Q: The target is cell division control protein 6 from Haloarcula vallismortis, in a sequence that may cover only one of its domains.
Target sequence: MTTQDKLALIGLLVLEFKGEAPAWTKETYEQYCTVTEMIEADTYTQRRMYAHLQAMVTHRFADSQEINKGHRQGRHLEFKLAIGIEEALDALEQESRFSSISETLYNIRSGR
Starting minibinder sequence: SGLSQDEFNELIREAQAVVEEAGPDAEERIARILERYRAMISPDNKEHQLVVPIIGEIADARLRAVRAARQ

Folding the sequences together gives this model.
């Protein structure tokens, strides 16, 4: 996984912990932007971040699902984790600057 | 100059206790907890500065869920 893959993954993880997954591309992007701004990482456009989400879907780290709200209202993709939360956190720990967030999320899930 | 993992875990436990109580002032109590811990972190420690507001977002979302479930 690239660094930008991990930043999008953190966005999905936070949405899972908030109980707001699965989420639309725009909502996923908003969470991604919050993460990148907090750590002063490059913030890609929504289209470019979406390419990373698609790559994660292809490699089975994430799932996308098409949601219809009736035939006239259009179609939307929703994204969520496809792997277990612990597996996602392990992937983040490989990069040292994400170790504190990974351990914190692990402790939120496991201890309370 | 940041938080130890034990200090992050204390922050989590304090915030979660406020969420579980779900009192009328819970949002302000969570904000004060977050600020107390954030003040212990150097502004230059971007990684640790990131973790505190994320805990806050999760706590706020969980508070909303607890209140909805009790209505």
């Amino acid at each position: 996984m690239t660094t930008q893959d991990k930043l999008a993954l953190i966005g999905l993880l936070v949405l899972e912990f908030k109980g707001e997954a699965p989420a639309w591309t725009k909502e996923t992007y908003e969470q991604y932007c919050t993460v990148t701004e907090m750590i002063e990482a490059d913030t890609y456009t929504q289209r470019r971040m979406y390419a990373h989400l698609q790559a994660m879907v292809t490699h089975r780290f994430a799932d996308s699902q098409e949601i219809n709200k009736g035939h006239r209202q259009g179609r939307h993709l929703e994204f969520k984790l496809a792997i277990g939360i612990e597996e996602a956190l392990d992937a983040l720990e490989q990069e040292s600057r994400f170790s504190s967030i990974s351990e914190t999320l692990y402790n939120i899930r496991s201890g309370r | 100059s940041g938080l130890s993992q034990d200090e992050f875990n204390e922050l989590i436990r304090e915030a979660q206790a406020v969420v579980e109580e779900a009192g009328p002032d819970a949002e302000e109590r969570i904000a004060r907890i977050l600020e107390r811990y954030r003040a212990m972190i150097s502004p230059d420690n971007k990684e640790h500065q990131l973790v505190v507001p994320i805990i806050g977002e999760i706590a706020d979302a969980r508070l909303r869920a607890v209140r909805a479930a009790r209505q």
All structures and outcomes here are computed, not measured, so real binding could turn out differently. The first candidate carries E57R, in the binder's helix 3. How does it fare?

A: It is a much poorer predicted binder than the start, which remains the running best. In the start, binder Glu57 forms a salt bridge with the target's Lys18 and a hydrogen bond to its Gln31. With Arg57 the model finds no placement it trusts, so there are no new contacts to read. A likely reason is charge: arginine would put a second positive group near Lys18.

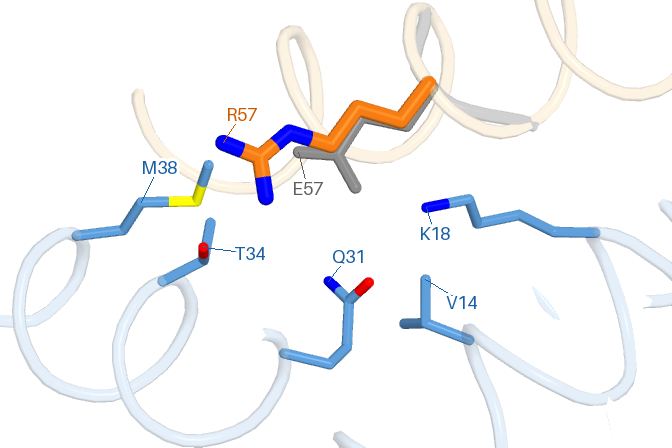
Close-up of E57R, with the variant laid onto the earlier design's pose: old side chain gray, new one orange, and target residues including Lys18 and Gln31 blue. The close-ups each come from a single predicted structure, whose polar contacts are dashed; the text counts only contacts that most of the models share.

Q: The next candidate combines Q16L in helix 1 with E47Y in helix 3. What does the model say?

A: Predicted affinity is higher, and both substitutions carry forward into a new running best. Binder Glu47 packs on the target's Arg97 and Ser100 and hydrogen-bonds around Ser99 and Ser100. Tyr47 gives that up to pack on Ile39, Arg97 and Phe98, with a hydrogen bond to Arg97. An aromatic ring probably suits this mixed greasy and charged patch better than a small acid does. Residue 16 has no steady target contact before or after, but the two changes came together, so its share is unknown.

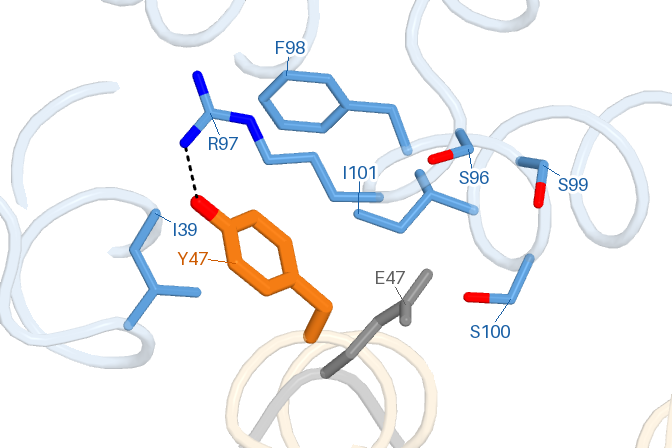
Close-up of E47Y, with target residues including Ile39, Arg97, Phe98 and Ser100.

Q: Now R62F, also in helix 3. Where does that land?

A: The calculation strongly disfavors it, and the running best stands. Binder Arg62 only grazes the target's Ile108, and the model offers no dependable pose with Phe62. So slight a contact does not explain so large a drop, and the cause stays open.

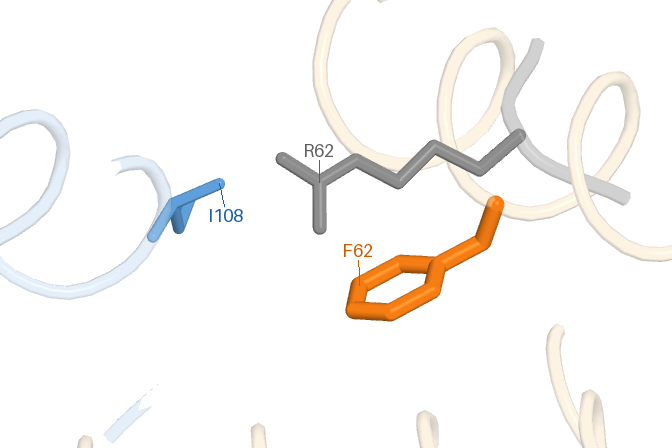
Close-up of R62F, with the variant laid onto the earlier design's pose, near the target's Ile108.

Q: What about a candidate with Y47F and L50I, two positions in helix 3?

A: Computed binding is about level with the running best, which is kept. Phe47 still packs on the target's Ile39, Arg97 and Phe98, but loses the hydrogen bond to Arg97. Ile50 touches the same Val35, Met38, Ile39 and Ile101 as Leu50 did. The likely reading is that the ring at 47 matters more than its hydroxyl, and that either greasy side chain serves at 50.

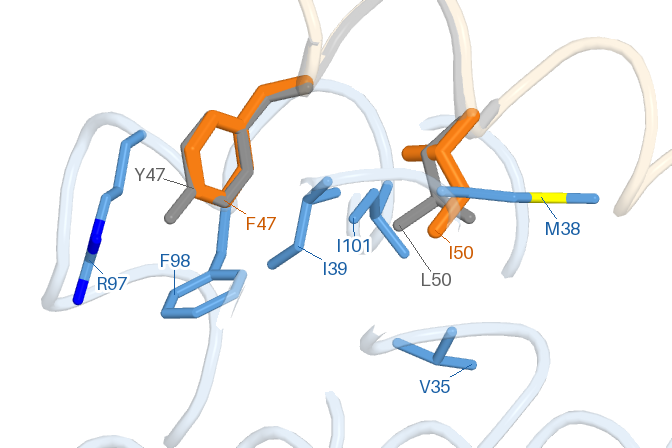
Close-up of Y47F and L50I, with target residues including Met38, Ile39, Arg97 and Phe98.

Q: Next, A61G and R62E, neighbors in helix 3. Do they help or hurt?

A: By the model, this pair is far less likely to bind, so neither is adopted. Binder Ala61 packs on the target's Lys18, while Gly61 hardly reaches it. Glu62 has only a faint contact with Phe17, where Arg62 had one with Ile108. Elsewhere, Gln5 loses a hydrogen bond to Thr104 and Val51 its packing on Ser100. Glycine tends to loosen helices, which may contribute, but the pair cannot be untangled.

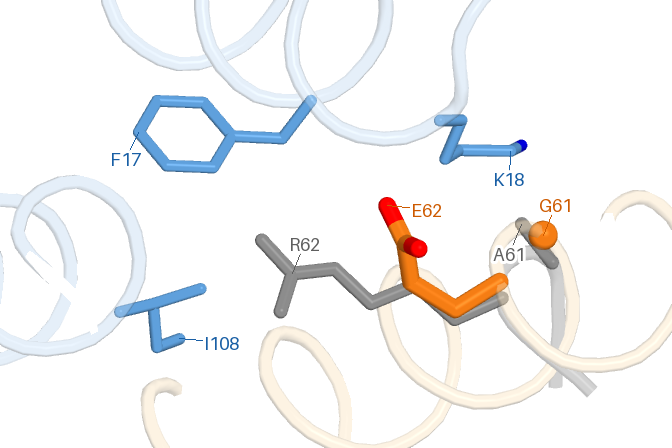
Close-up of A61G and R62E, with the target's Phe17, Lys18 and Ile108.

Q: One candidate pairs I12W in helix 1 with A31E in helix 2. How is it judged?

A: It is a better predicted binder, and both substitutions join the running best. Binder Ile12 packs on the target's Thr104 and Ile108. Trp12 keeps Ile108, gives up Thr104, and its side chain hydrogen-bonds to the backbone of Arg112. Its larger surface and added polar group plausibly help. Residue 31 touches nothing steadily, either as alanine or as glutamate, though this candidate alone cannot divide the credit.

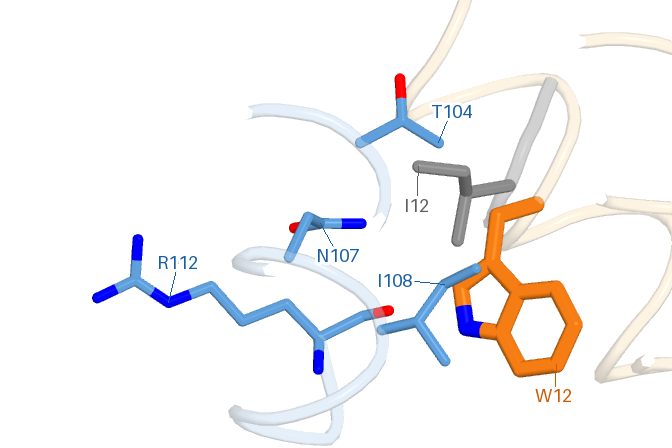
Close-up of I12W, with the target's Thr104, Asn107, Ile108 and Arg112.

Q: E57R returns, this time alongside V51E. Both are in helix 3. Does the new background change anything?

A: No: predicted affinity is much lower again, and the running best is unchanged. Binder Val51 packs on the target's Ser100, Ile101 and Thr104, while Glu57 pairs with Lys18 and hydrogen-bonds to Gln31. The variant gets no trustworthy pose. E57R had already failed alone, in keeping with a charge clash at Lys18. What V51E adds to the loss cannot be told.

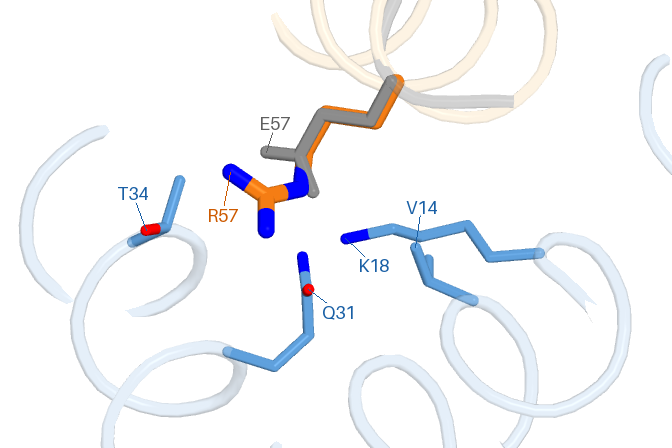
Close-up of E57R, with the variant laid onto the earlier design's pose, near target residues including Lys18 and Gln31.

Q: What happens with P53Y, in helix 3?

A: The calculation favors it, and Tyr53 becomes part of the running best. Binder Pro53 makes only a marginal contact with the target's Met38. Tyr53 packs on both Thr34 and Met38 and hydrogen-bonds to Gln31. Glu57 loses its own hydrogen bond to Gln31 but keeps its salt bridge with Lys18. This is a single substitution, so the gain belongs to it, probably because a longer side chain covers more of the target here.

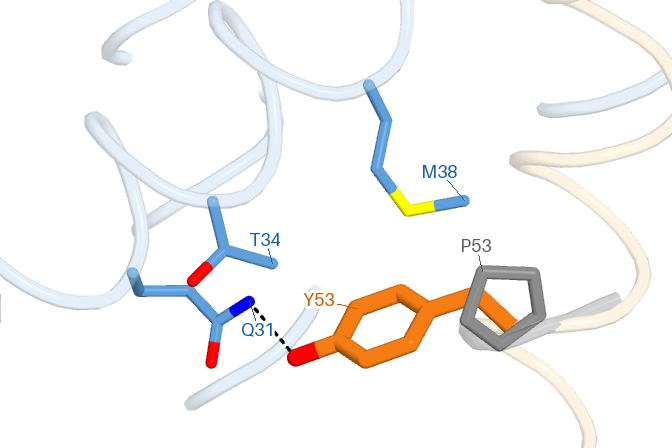
Close-up of P53Y, with the target's Gln31, Thr34 and Met38.

Q: Then M40R, in helix 2. Any effect?

A: Computed binding hardly moves, and Met40 stays. Neither side chain has a steady contact with the target, which fits the flat result. The one recorded change is elsewhere: binder His48 loses its hydrogen bond to the target's Ser100.

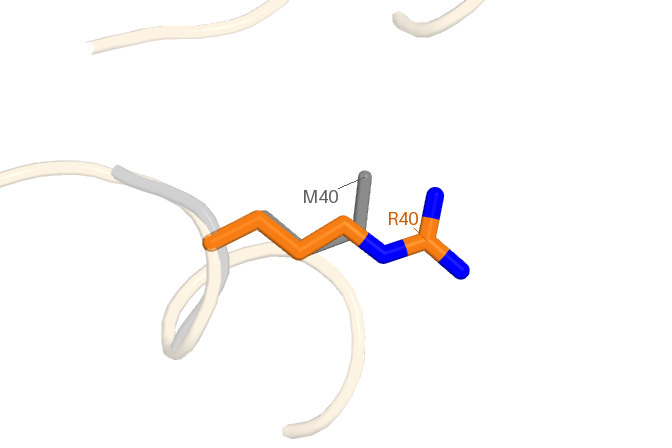
Close-up of M40R, with no target residue near enough to be drawn.

Q: How about V51L with I58V, two trims and swaps among greasy side chains in helix 3?

A: The model rates the candidate on a par with the running best, so it is not taken up. Leu51 packs on the same target residues as Val51: Ser100, Ile101 and Thr104. Val58 keeps Phe17 but loses the contact Ile58 had with Ile108. Both positions stay greasy, which probably explains the tolerance.

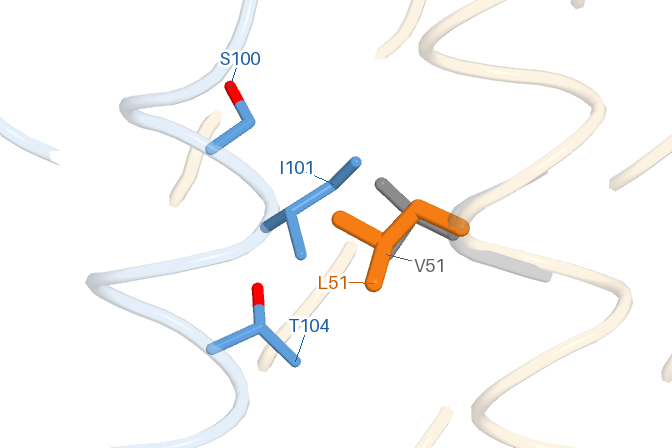
Close-up of V51L, with the target's Ser100, Ile101 and Thr104.

Q: E31A undoes the earlier helix 2 change while leaving Trp12 in place. What does that show?

A: Predicted affinity is essentially unchanged, and Glu31 stays in the running best. Neither residue touches the target steadily. Since removing Glu31 costs nothing noticeable, the earlier gain from the I12W and A31E pair more likely came from Trp12. That remains an inference, because Tyr53 was added in between.

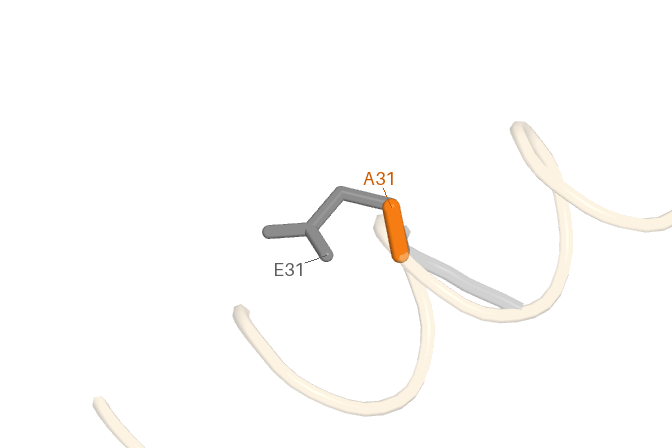
Close-up of E31A, with no target residue near enough to be drawn.

Q: Consider N9Y in helix 1 together with E57D in helix 3. Better, worse or neither?

A: Neither: as a predicted binder it matches the running best, which is retained. Tyr9 still packs on the target's Asn107, as Asn9 did, and adds a hydrogen bond to the backbone of Gly111. Asp57 keeps both the packing and the salt bridge with Lys18. Preserving the negative charge probably matters at 57. Several contacts vanish elsewhere, including Tyr53's hydrogen bond to Gln31, without a visible net cost.

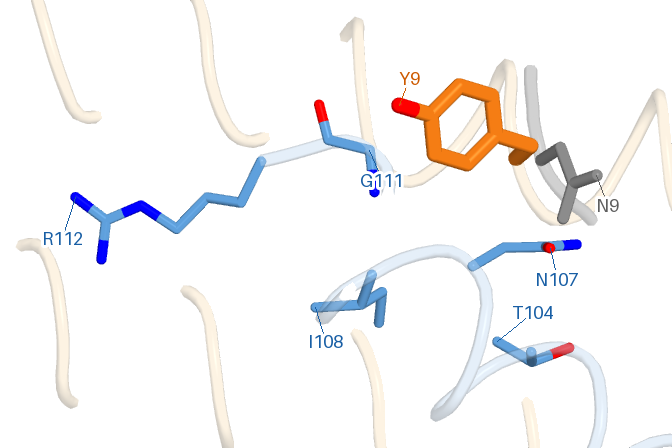
Close-up of N9Y, with target residues including Asn107, Ile108 and Gly111.

Q: Next come L50Q and A61V, both in helix 3. What is the verdict?

A: Computed binding goes down sharply, and both are dropped. Binder Leu50 sits against the target's Val35, Met38, Ile39 and Ile101, and Ala61 against Lys18. The model has no convincing pose for the variant. Placing polar glutamine among those greasy residues is a plausible cause, but A61V came along too and may share the blame.

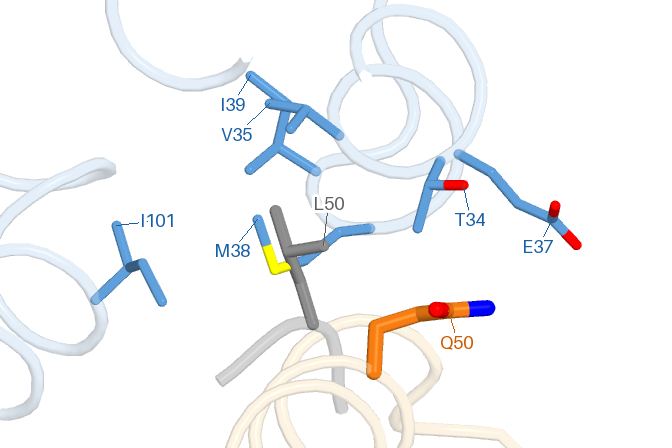
Close-up of L50Q, with target residues including Val35, Met38, Ile39 and Ile101.

Q: And I54V, again in helix 3?

A: By the model it is about as likely to bind as the running best, which keeps Ile54. Ile54 packs on the target's Val14; Val54 does too, and also reaches Ile101. The two side chains are similar in size and equally greasy, so little difference is unsurprising.

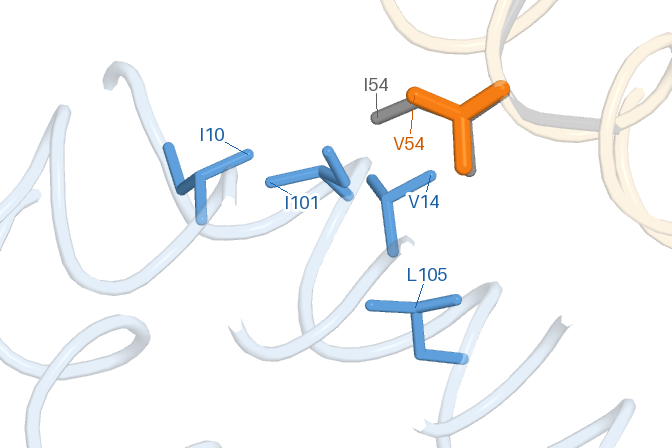
Close-up of I54V, with the target's Ile10, Val14, Ile101 and Leu105.

Q: What of Y47W with Q49R, in the same helix?

A: There is no real change in predicted affinity, and the running best holds. Trp47 packs on the target's Ile39, Arg97 and Phe98, adds Ile101, and loses the hydrogen bond to Arg97. Residue 49 only skims Met38 either way. As with Phe47, a ring without that hydrogen bond appears to be enough.

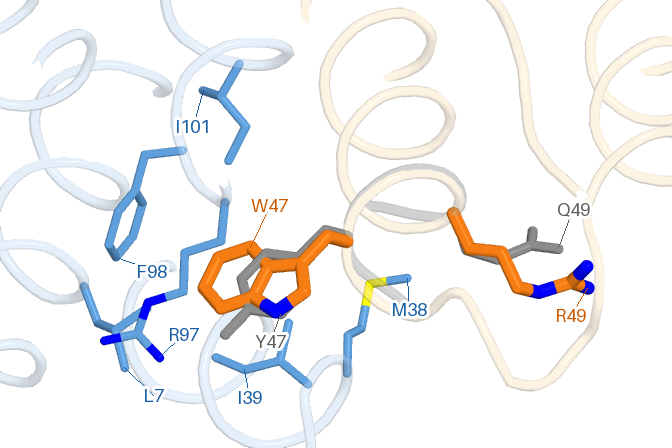
Close-up of Y47W and Q49R, with target residues including Met38, Ile39, Arg97 and Phe98.

Q: Now V51T and Y53K together, both in helix 3. How do they score?

A: The calculation neither favors nor disfavors them, so the running best is untouched. Thr51 keeps Val51's packing and adds a hydrogen bond to the target's Ser100. Lys53 still packs on Thr34 and Met38 but loses the hydrogen bond to Gln31. Glu57 regains its own bond to Gln31 and gives up its contacts with Lys18. These trades seem to balance.

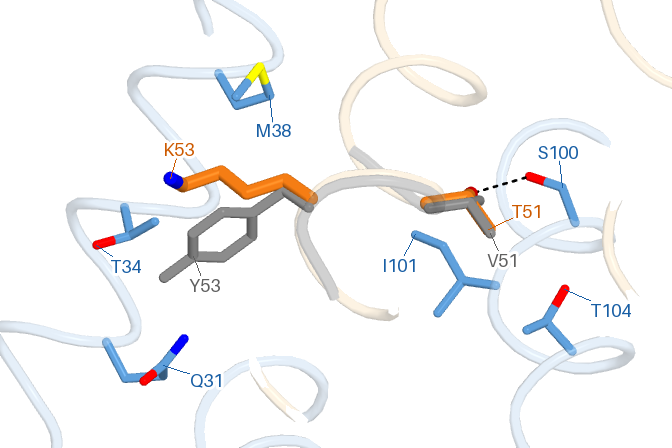
Close-up of V51T and Y53K, with target residues including Gln31, Thr34, Met38 and Ser100.

Q: Y53H tests position 53 by itself. What comes out?

A: Computed binding is level with the running best, and Tyr53 stays. His53 packs on the target's Thr34 and Met38, as Tyr53 does, without its hydrogen bond to Gln31; Glu57 makes one there instead. The packing looks like the shared asset at this position.

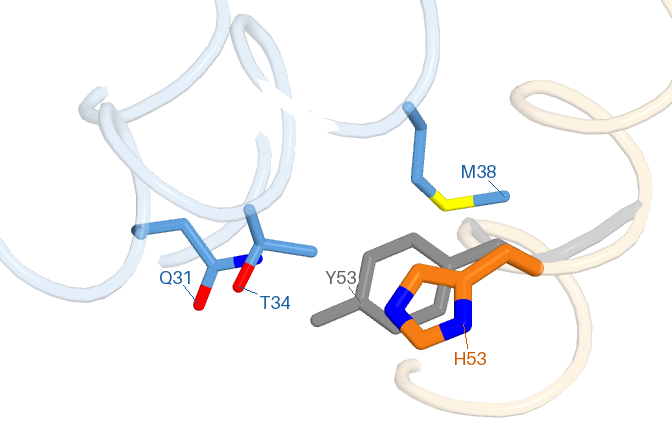
Close-up of Y53H, with the target's Gln31, Thr34 and Met38.

Q: Which design stands at the end, and how does it compare with the start?

A: The overall best carries Q16L, E47Y, I12W, A31E and P53Y, and its predicted affinity is far higher than the start's.
Best design sequence: SGLSQDEFNELWREALAVVEEAGPDAEERIERILERYRAMISPDNKYHQLVVYIIGEIADARLRAVRAARQ

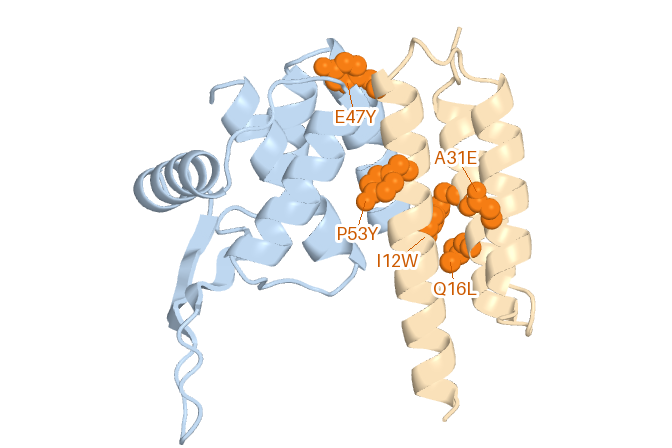
The whole complex, target pale blue and binder pale orange, with the side chains that differ from the start as orange spheres.

Q: So what does this target want from a binder?

A: The predictions favor a third helix that carries most of the interface. At 47 they favor an aromatic side chain against the target's Ile39, Arg97 and Phe98; tyrosine, phenylalanine and tryptophan all serve. At 50, leucine or isoleucine suits the greasy pocket, and glutamine is best avoided, though it was tested only with A61V. Positions 51, 54 and 58 accept similar greasy swaps, and 51 also tolerates threonine. At 53, a side chain long enough to cover Thr34 and Met38 is favored over proline.

At 57 the predictions favor a negative charge facing Lys18, and arginine there fails twice. Arg62 is best left alone: phenylalanine fails by itself and glutamate fails alongside A61G, for reasons the contacts do not reveal. Keeping Ala61 is the cautious choice, since both replacements failed only in company.

In helix 1, tryptophan at 12 is the likely source of a gain, resting on Ile108. Positions 31 and 40, away from the target, make little difference. Single hydrogen bonds, such as His48 to Ser100, come and go with little predicted effect, so covering the greasy patches and matching charge look like the better guides.